# Editing a minibinder against a putative Kurthia lipoprotein

The target is a putative lipoprotein from Kurthia.

Target sequence: MKKIIAFILFSQLFLLTACENTTIFSGESKDWKNKYVSSDNDQSGDFDLVIMYIGKEPAPAKINYEYSLANKFNRKAENLELKDNKVQFEKVACDDCGITEDSTIPFGIQYNNKSEIIELEPK

Starting binder: SFRERLRELRRELREIRREFREALRRRRRGLARIRLAVKFIYKLFIQLLRQNGIEVDEELERRVRLPETEEEIEQSINEVEQLLEEFINQ

Here is the predicted structure of the unmutated complex.
Amino acid sequence: MKKIIAFILFSQLFLLTACENTTIFSGESKDWKNKYVSSDNDQSGDFDLVIMYIGKEPAPAKINYEYSLANKFNRKAENLELKDNKVQFEKVACDDCGITEDSTIPFGIQYNNKSEIIELEPK
Amino acid sequence: SFRERLRELRRELREIRREFREALRRRRRGLARIRLAVKFIYKLFIQLLRQNGIEVDEELERRVRLPETEEEIEQSINEVEQLLEEFINQ
């Protein structure tokens, strides 16, 4: 009986650590749905980024974006064309792409004659 | 119209200032969002000027940057506000 209780407690510890390698952030507005996925630790690793247009009006031909990691590191791109209503980056290497679960990613999008800031929240 | 768009930007800037003051009072993560919002309002203002045939010099473009400190955030808000008022009141 003591070994069964220890096995159950030990199994629960493994469940608590199952998600440490990947952190998912997402946010949505009327026109946009964005997802940022960081893999590995907060010192090095890679990320995925999806910027998806979900608005009812025709999709913008080009967008600019800029977002902030850890209130220090900004990443941006300009004059990006949408493909299938989205811009997608997969497995982009980064030195400082790690973010703790307690932070958000403010994500700015400029399109047409307007802009939005979407807070990407940890999931 | 040009003037209507300027008033729209002024309203957005007033909201950004309000959010900035709240972020300072609560010492929350909202400052990173405020920094981006200030930069983007500057970019929209510059874009609006160019769309209406107004020449934008290098000094003004240089001010379109990500403010680094709380003082720089406030300075940037004040600068955009002053410029907006100058064009609105012409």
């Amino acid at each position: 009986m003591k070994k069964i209780i220890a096995f159950i407690l030990f199994s629960q510890l493994f469940l608590l650590t199952a998600c440490e390698n990947t952190t998912i952030f997402s946010g949505e507005s009327k026109d946009w749905k964005n997802k940022y996925v960081s893999s590995d630790n907060d010192q090095s690793g890679d990320f995925d980024l999806v910027i998806m247009y979900i608005g009812k009006e025709p999709a913008p031909a080009k967008i600019n974006y800029e977002y902030s990691l850890a209130n220090k590191f900004n990443r941006k791109a300009e004059n990006l064309e949408l493909k299938d209503n989205k811009v997608q980056f997969e497995k982009v290497a980064c030195d400082d792409c790690g973010i703790t679960e307690d932070s958000t990613i403010p994500f700015g999008i400029q399109y047409n004659n307007k802009s939005e800031i979407i807070e990407l929240e940890p999931k | 119209s040009f003037r209507e768009r300027l008033r729209e930007l002024r309203r957005e800037l007033r909201e950004i200032r309000r959010e900035f003051r709240e972020a300072l009072r609560r010492r929350r993560r909202g400052l990173a969002r405020i920094r981006l919002a200030v930069k983007f309002i500057y970019k929209l203002f510059i874009q609006l000027l160019r769309q209406n045939g107004i020449e934008v010099d290098e000094e003004l473009e240089r001010r379109v940057r990500l403010p680094e400190t709380e003082e720089e955030i406030e300075q940037s808000i004040n600068e955009v506000e002053q410029l907006l008022e100058e064009f609105i009141n012409q």

All structures and effects here come from computer prediction, not measurement.

## The second helix and its supporting scaffold

Q: The first step edits the binder: R to Y at position 5, R to E at 33 and K to L at 39. R5 grazes target N113, R33 lies against target I117 and pairs with E119, and K39 pairs with target E66. What happens?

A: Predicted binding is much weaker, and no reliable complex emerges. Losing the positive partners of these glutamates probably hurts, though the edits cannot be judged separately.

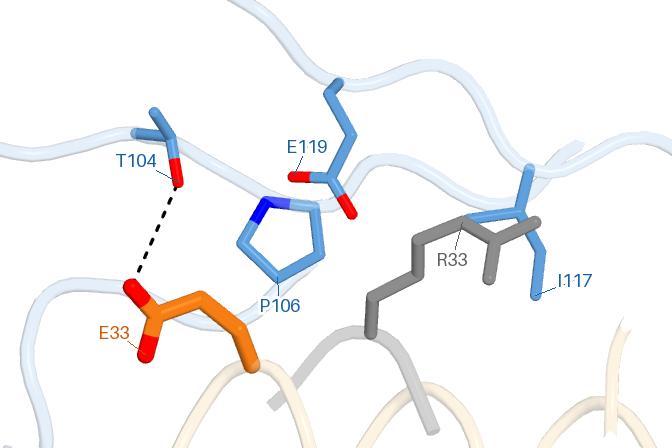
R to E at 33 near target I117 and E119, with the old side chain gray, the new one orange and target residues blue. Only one of the repeated predictions is pictured each time, with dashes for its possible hydrogen bonds; a bond that most other predictions lack is treated as absent in the text.

Q: What about I to V at position 34, in the second helix, with V to L at 80, in the fourth? Neither old residue keeps in touch with the target.

A: This is a better predicted binder and becomes the working design. The new residues also stay off the target, so contacts do not explain the gain; the helices may fit together better.

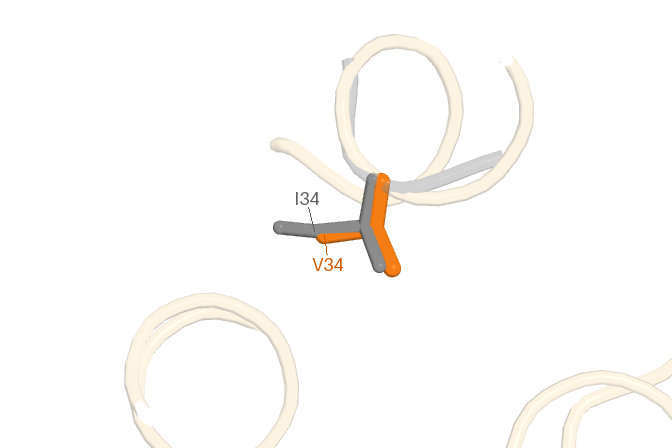
I to V at 34, with no target residue close enough to draw.

Q: Next come R to K at position 33, L to A at 36 and F to D at 40. R33 meets target I117 and E119, L36 rests on target E66 and P106, and F40 covers target E66, G108, I109 and S115. What follows?

A: Affinity is expected to fall sharply, and the binder's placement is uncertain. Alanine removes nonpolar bulk and aspartate brings negative charge toward target E66, both plausible costs.

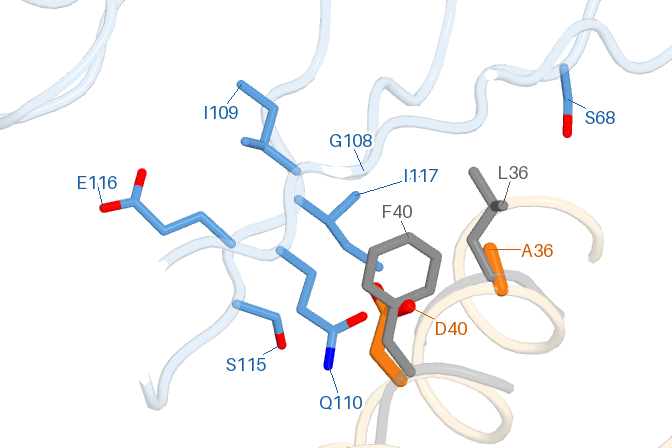
L to A at 36 and F to D at 40, laid onto the earlier pose near target G108, I109 and I117.

Q: Suppose those same contacts are handed to other residues: R to H at position 33, L to F at 36 and F to M at 40?

A: The variant is far less likely to bind, by the model, which finds no dependable arrangement. Positions 36 and 40 stay nonpolar, but their shapes change, and histidine is short and mostly uncharged, probably a poor partner for target E119.

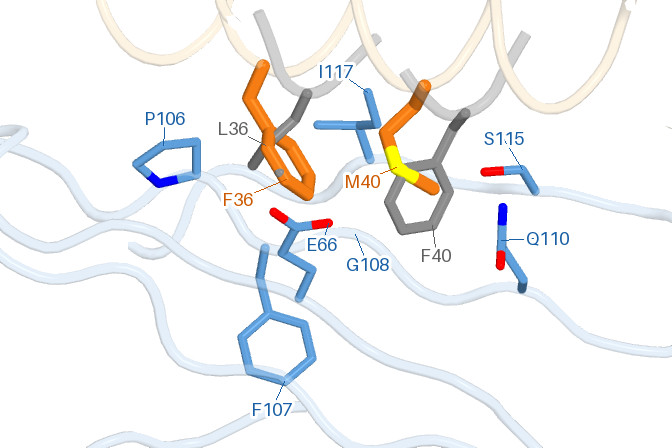
L to F at 36 and F to M at 40, near target E66, P106 and G108.

Q: How do A to S at position 32, F to Y at 40 and Q to T at 51 fare? A32 brushes target S68 and P106, F40 covers the patch around target G108, and Q51 hydrogen-bonds to target N113.

A: Predicted binding is reduced. S32 remains peripheral, while Y40 trades target E66 and I109 for Q110 and I117. The shorter T51 loses target N113, as does binder Q47. Either the displaced ring or the missing hydrogen bonds could be responsible.

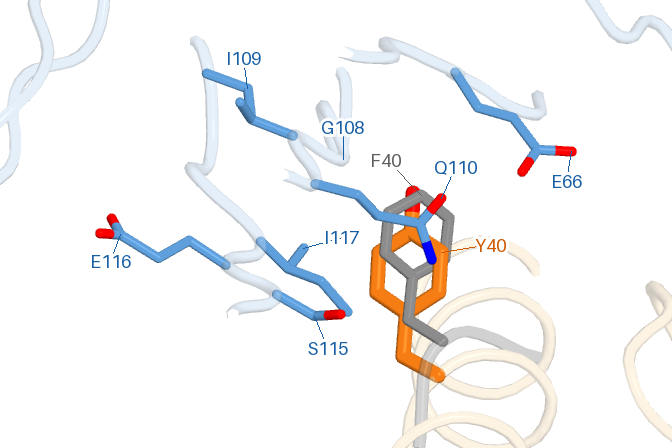
F to Y at 40, near target G108, Q110, S115 and I117.

Q: Now take L to F at position 36 and L to Y at 66. Binder L36 touches target E66 and P106, and binder L66, in a loop, touches target N74. What changes?

A: The result is a poorer predicted binder. F36 spreads over more of the target, including Y67, F107 and I117, and binder Y66 hydrogen-bonds to the backbone of target N71. But binder R33 leaves target I117, so the added bulk may disturb neighboring contacts.

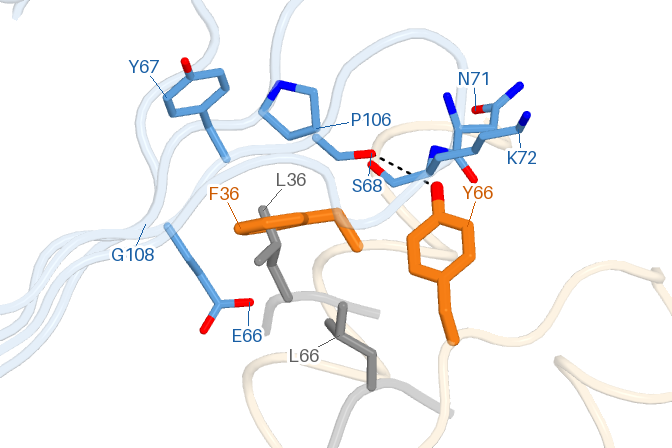
L to F at 36 and L to Y at 66, near target Y67, N71, K72 and P106.

## The rim of the interface

Q: Binder Q47 hydrogen-bonds to target N113. What does Q to Y at position 47 do alone?

A: It is expected to reduce affinity greatly. The ring lies against target N112 and N113, but the hydrogen bond disappears, along with binder Q51's bond to N113. This spot seems to suit a flexible amide better than a large ring.

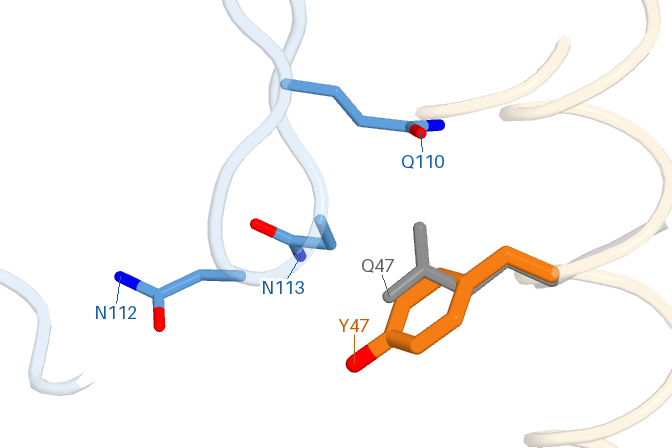
Q to Y at 47, beside target Q110, N112 and N113.

Q: Consider A to E at position 37, K to Y at 39 and L to Y at 66. The old residues respectively skim target I117, pair with target E66 and touch target N74. How does this go?

A: Predicted binding is far weaker, with no trustworthy structure. Tyrosine cannot replace lysine's salt bridge, and glutamate puts charge near a nonpolar side chain; either could matter.

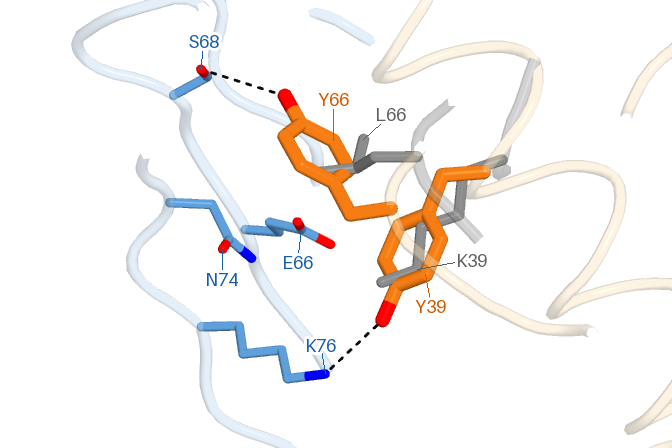
K to Y at 39 and L to Y at 66, near target E66, N74 and K76.

Q: What of A to W at position 32, R to M at 33 and A to V at 37? A32 just reaches target S68 and P106, A37 just reaches target I117, and R33 pairs with target E119.

A: By the model, binding becomes much less likely, and the complex is unresolved. Methionine lacks arginine's charge, and the larger replacements for alanine may crowd the interface.

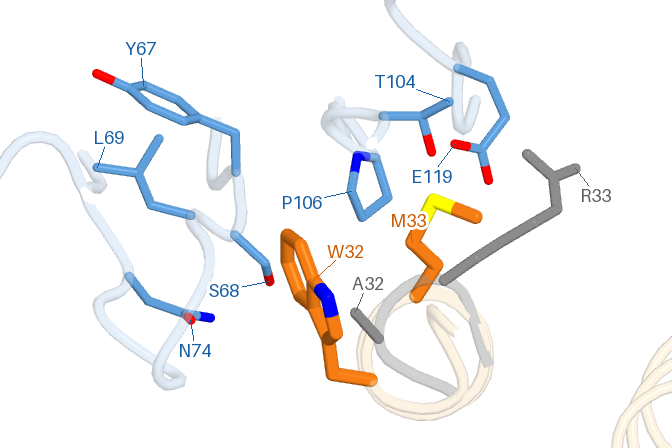
R to M at 33 and A to W at 32, laid onto the earlier pose near target S68, P106 and E119.

Q: This step combines A to E at position 37, L to V at 44 and L to Y at 66, where the old residues approach target I117, K114 and N74 respectively. What results?

A: Predicted binding is greatly reduced, again without a reliable placement. Valine is shorter and less comfortable in helices than leucine, but its companion edits also appeared in an earlier large loss, so its share is unknown.

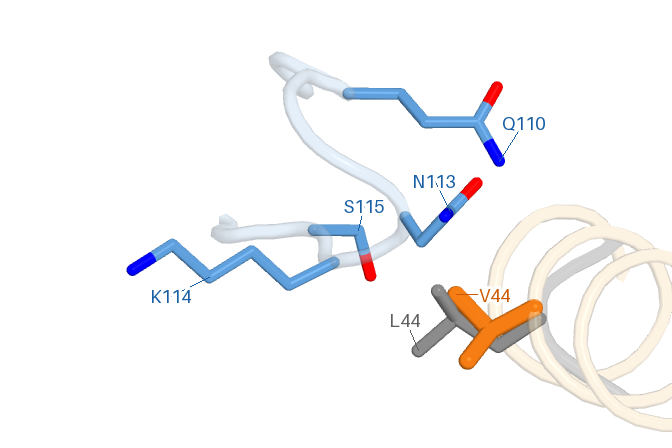
L to V at 44, near target Q110, K114 and S115.

## The helix face over the target's strands

Q: Binder R33 lies along target I117 and forms a salt bridge with E119. What about R to Q at position 33, by itself?

A: This is a much poorer predicted binder, which the model cannot seat with confidence. Glutamine is polar but shorter and neutral, suggesting that arginine's reach and charge matter.

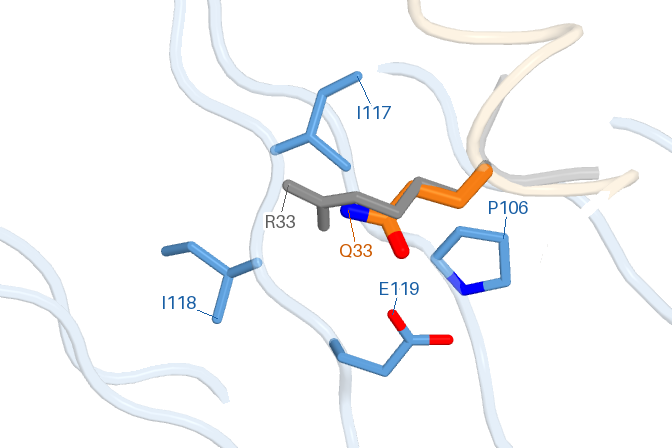
R to Q at 33, near target I117 and E119.

Q: Binder R5 grazes target N113, and A32 grazes target S68 and P106. What follows from R to E at position 5 with A to F at 32?

A: Predicted binding is weaker. E5 stays clear of the target, while F32 reaches target E66, Y67, S68, N74 and P106. The binder shifts, with its L36 leaving target P106 and its F40 leaving target E66. The ring may be pushing the helix out of position.

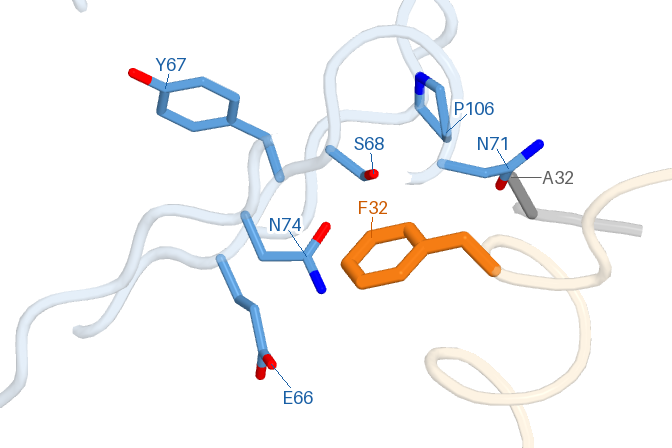
A to F at 32, among target Y67, S68, N74 and P106.

Q: Then come A to L at position 32, F to I at 40 and K to R at 43. A32 skims target S68 and P106, F40 covers target G108 and its neighbors, and K43 hydrogen-bonds to target Q110. What is the effect?

A: Affinity is expected to drop steeply. L32 settles against target S68, L69 and P106, and R43 pairs with target E66 but approaches positive K76. I40 touches only target I117. Glycine leaves open space on a strand, which a flat ring probably fills better than branched isoleucine.

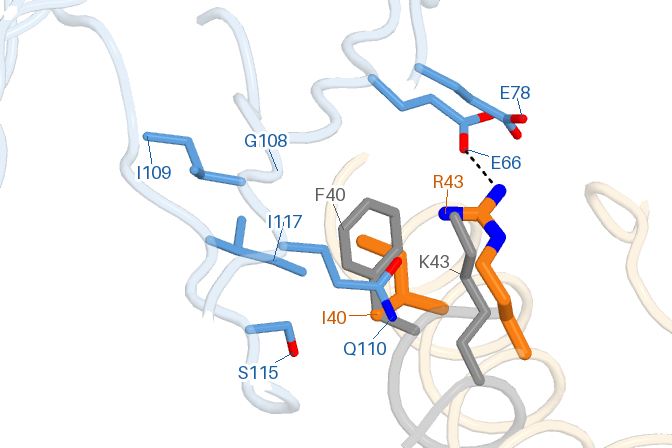
F to I at 40 and K to R at 43, near target E66, G108, Q110 and I117.

Q: Back at the arginine that meets target I117 and E119, how does R to F at position 33 fare alone?

A: Predicted binding is much reduced. The ring touches target P106, I117 and E119 but cannot form a salt bridge. As with glutamine, the missing charge is a likely cause.

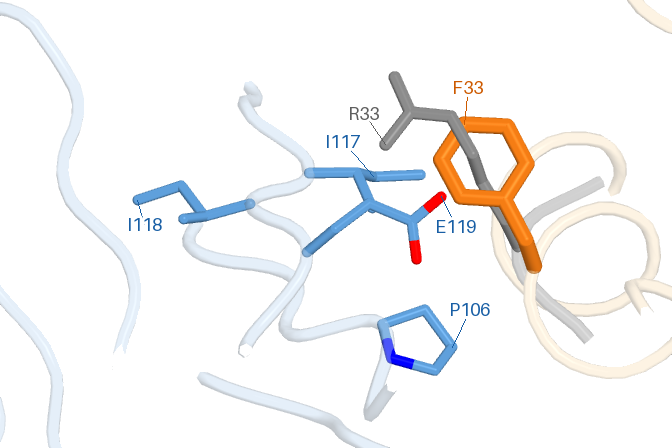
R to F at 33, beside target P106, I117 and E119.

Q: Binder L36 rests on target E66 and P106, and A37 lightly meets target I117. What do L to N at position 36 and A to K at 37 bring?

A: The design is far less likely to bind, by the model, and has no settled position. Polar groups here may be costly to bury against proline and isoleucine.

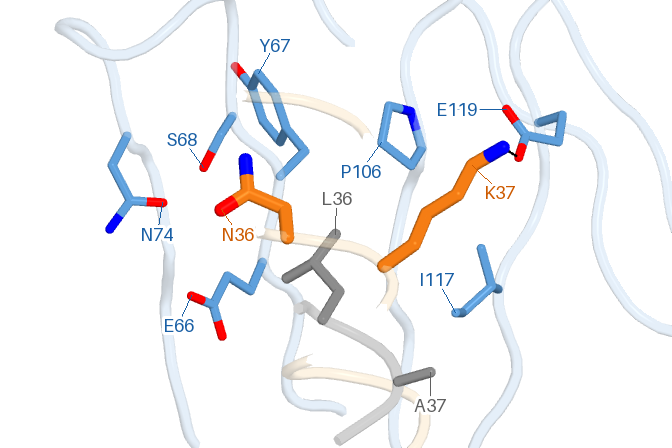
L to N at 36 and A to K at 37, near target E66, P106 and I117.

## Around and along the binding helix

Q: Binder R50, late in the second helix, has no lasting target contact. What does R to E at position 50 do?

A: It is expected to enhance affinity, and the working design takes it up. E50 also stays off the target. Binder R5 gains a hydrogen bond to the backbone of target N113, and binder R35 leaves positive target K72. Both shifts also accompanied the tyrosine at 47, so they are not a sufficient explanation.

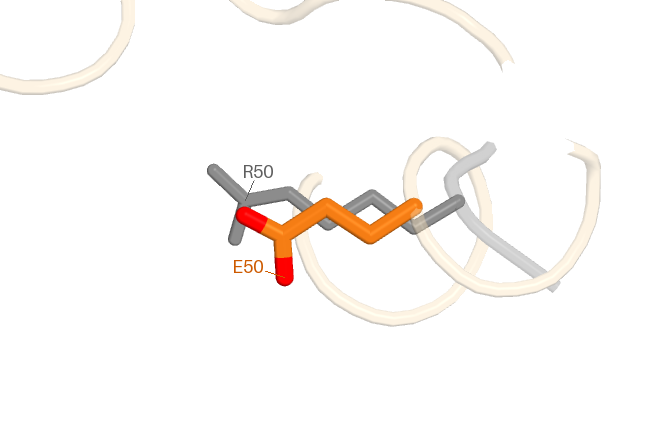
R to E at 50, with no target residue within drawing range.

Q: And I to N at position 41 with R to G at 62, in the second and third helices, neither regularly touching the target?

A: Predicted binding is stronger, and both edits join the working design. Neither new residue engages the target, and binder K43 loses its hydrogen bond to target Q110. The contacts leave this gain unexplained.

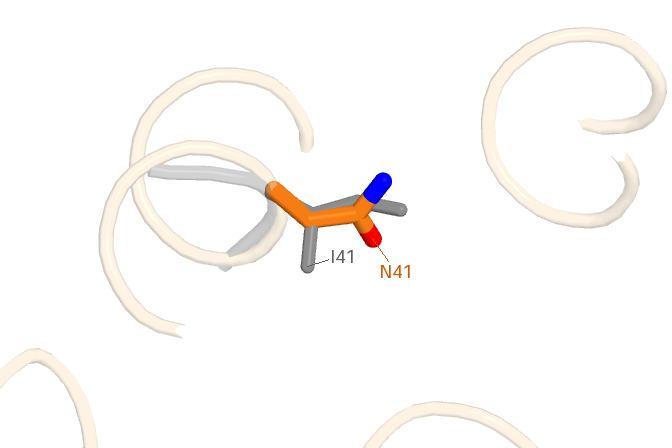
I to N at 41, with no target residue near enough to show.

Q: What about R to G at positions 27 and 28, in the loop before the second helix, plus L to I at 84 in the fourth helix? None holds a contact with the target.

A: Predicted binding is improved, making this the working design. The edited residues remain off the target, but binder R35 now pairs with target E66 and hydrogen-bonds to target N74. Binder L66 leaves N74, and binder E68 nears the similarly charged target E66. A more flexible loop may let the helix settle differently.

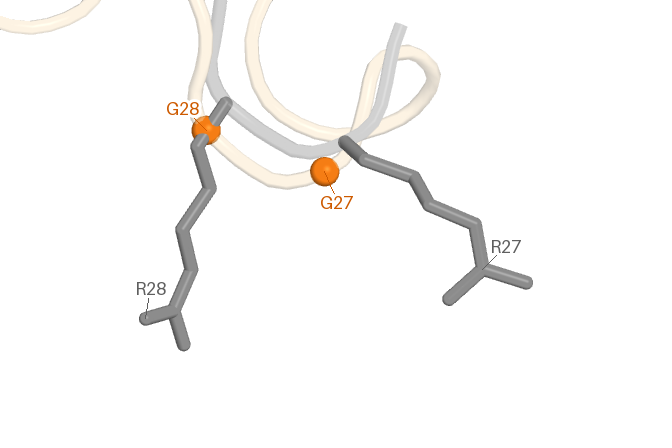
R to G at 27 and 28, with no target residue close enough to draw.

Q: Binder L36 touches target E66 and P106, while E71, in the fourth helix, stays off the target. What follows from L to Y at position 36 with E to L at 71?

A: This is a far poorer predicted binder, with no credible complex. Tyrosine may be too bulky for leucine's place, though the other edit could contribute.

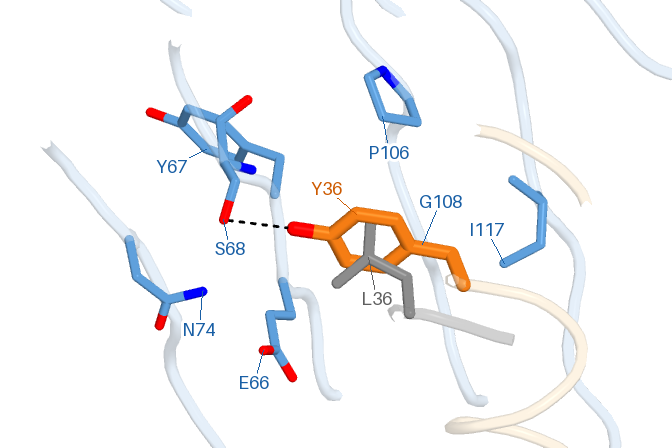
L to Y at 36, near target E66, Y67 and P106.

## What the target wants

The best design carries G27, G28, V34, N41, E50, G62, L80 and I84. It is a far better predicted binder than the start, with a confidently modelled interface.

Final binder: SFRERLRELRRELREIRREFREALRRGGRGLARVRLAVKFNYKLFIQLLEQNGIEVDEELEGRVRLPETEEEIEQSINELEQLIEEFINQ

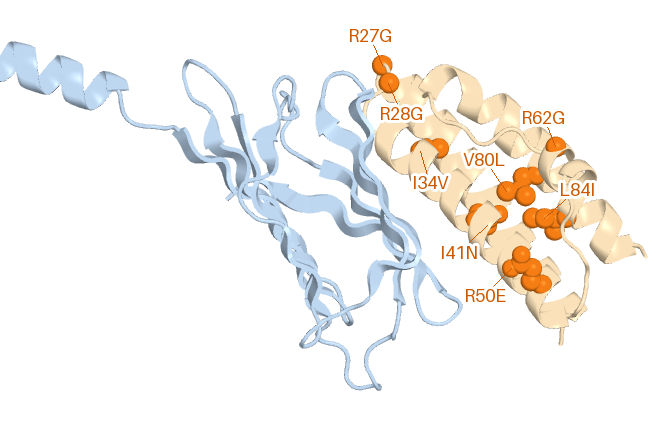
The final complex, with the target pale blue, the binder pale orange and side chains that differ from the start as orange spheres.

The predictions favor one helix laid across the target's strands. At its center, binder L36 supplies a medium nonpolar side chain against target E66 and P106, and F40 a flat ring over target G108 and I109. Binder L44 extends this face to target Q110, K114 and S115.

Around it, the predictions favor long positive side chains facing the target's glutamates: R33 with E119, R35 and K39 with E66, and K43 with E78. Glutamine suits positions 47 and 51 near target N113, although only Q51 retains its hydrogen bond there. Single edits support R33 and Q47; the other preferences rest on contacts and combined edits.

The predictions argue against neutralizing position 33, putting a large ring at 47, reshaping 36 or 40, and enlarging the alanines at 32 and 37. Extra contact alone does not ensure stronger predicted binding. Every gain here comes from keeping the binding face's residues and editing positions without lasting target contact.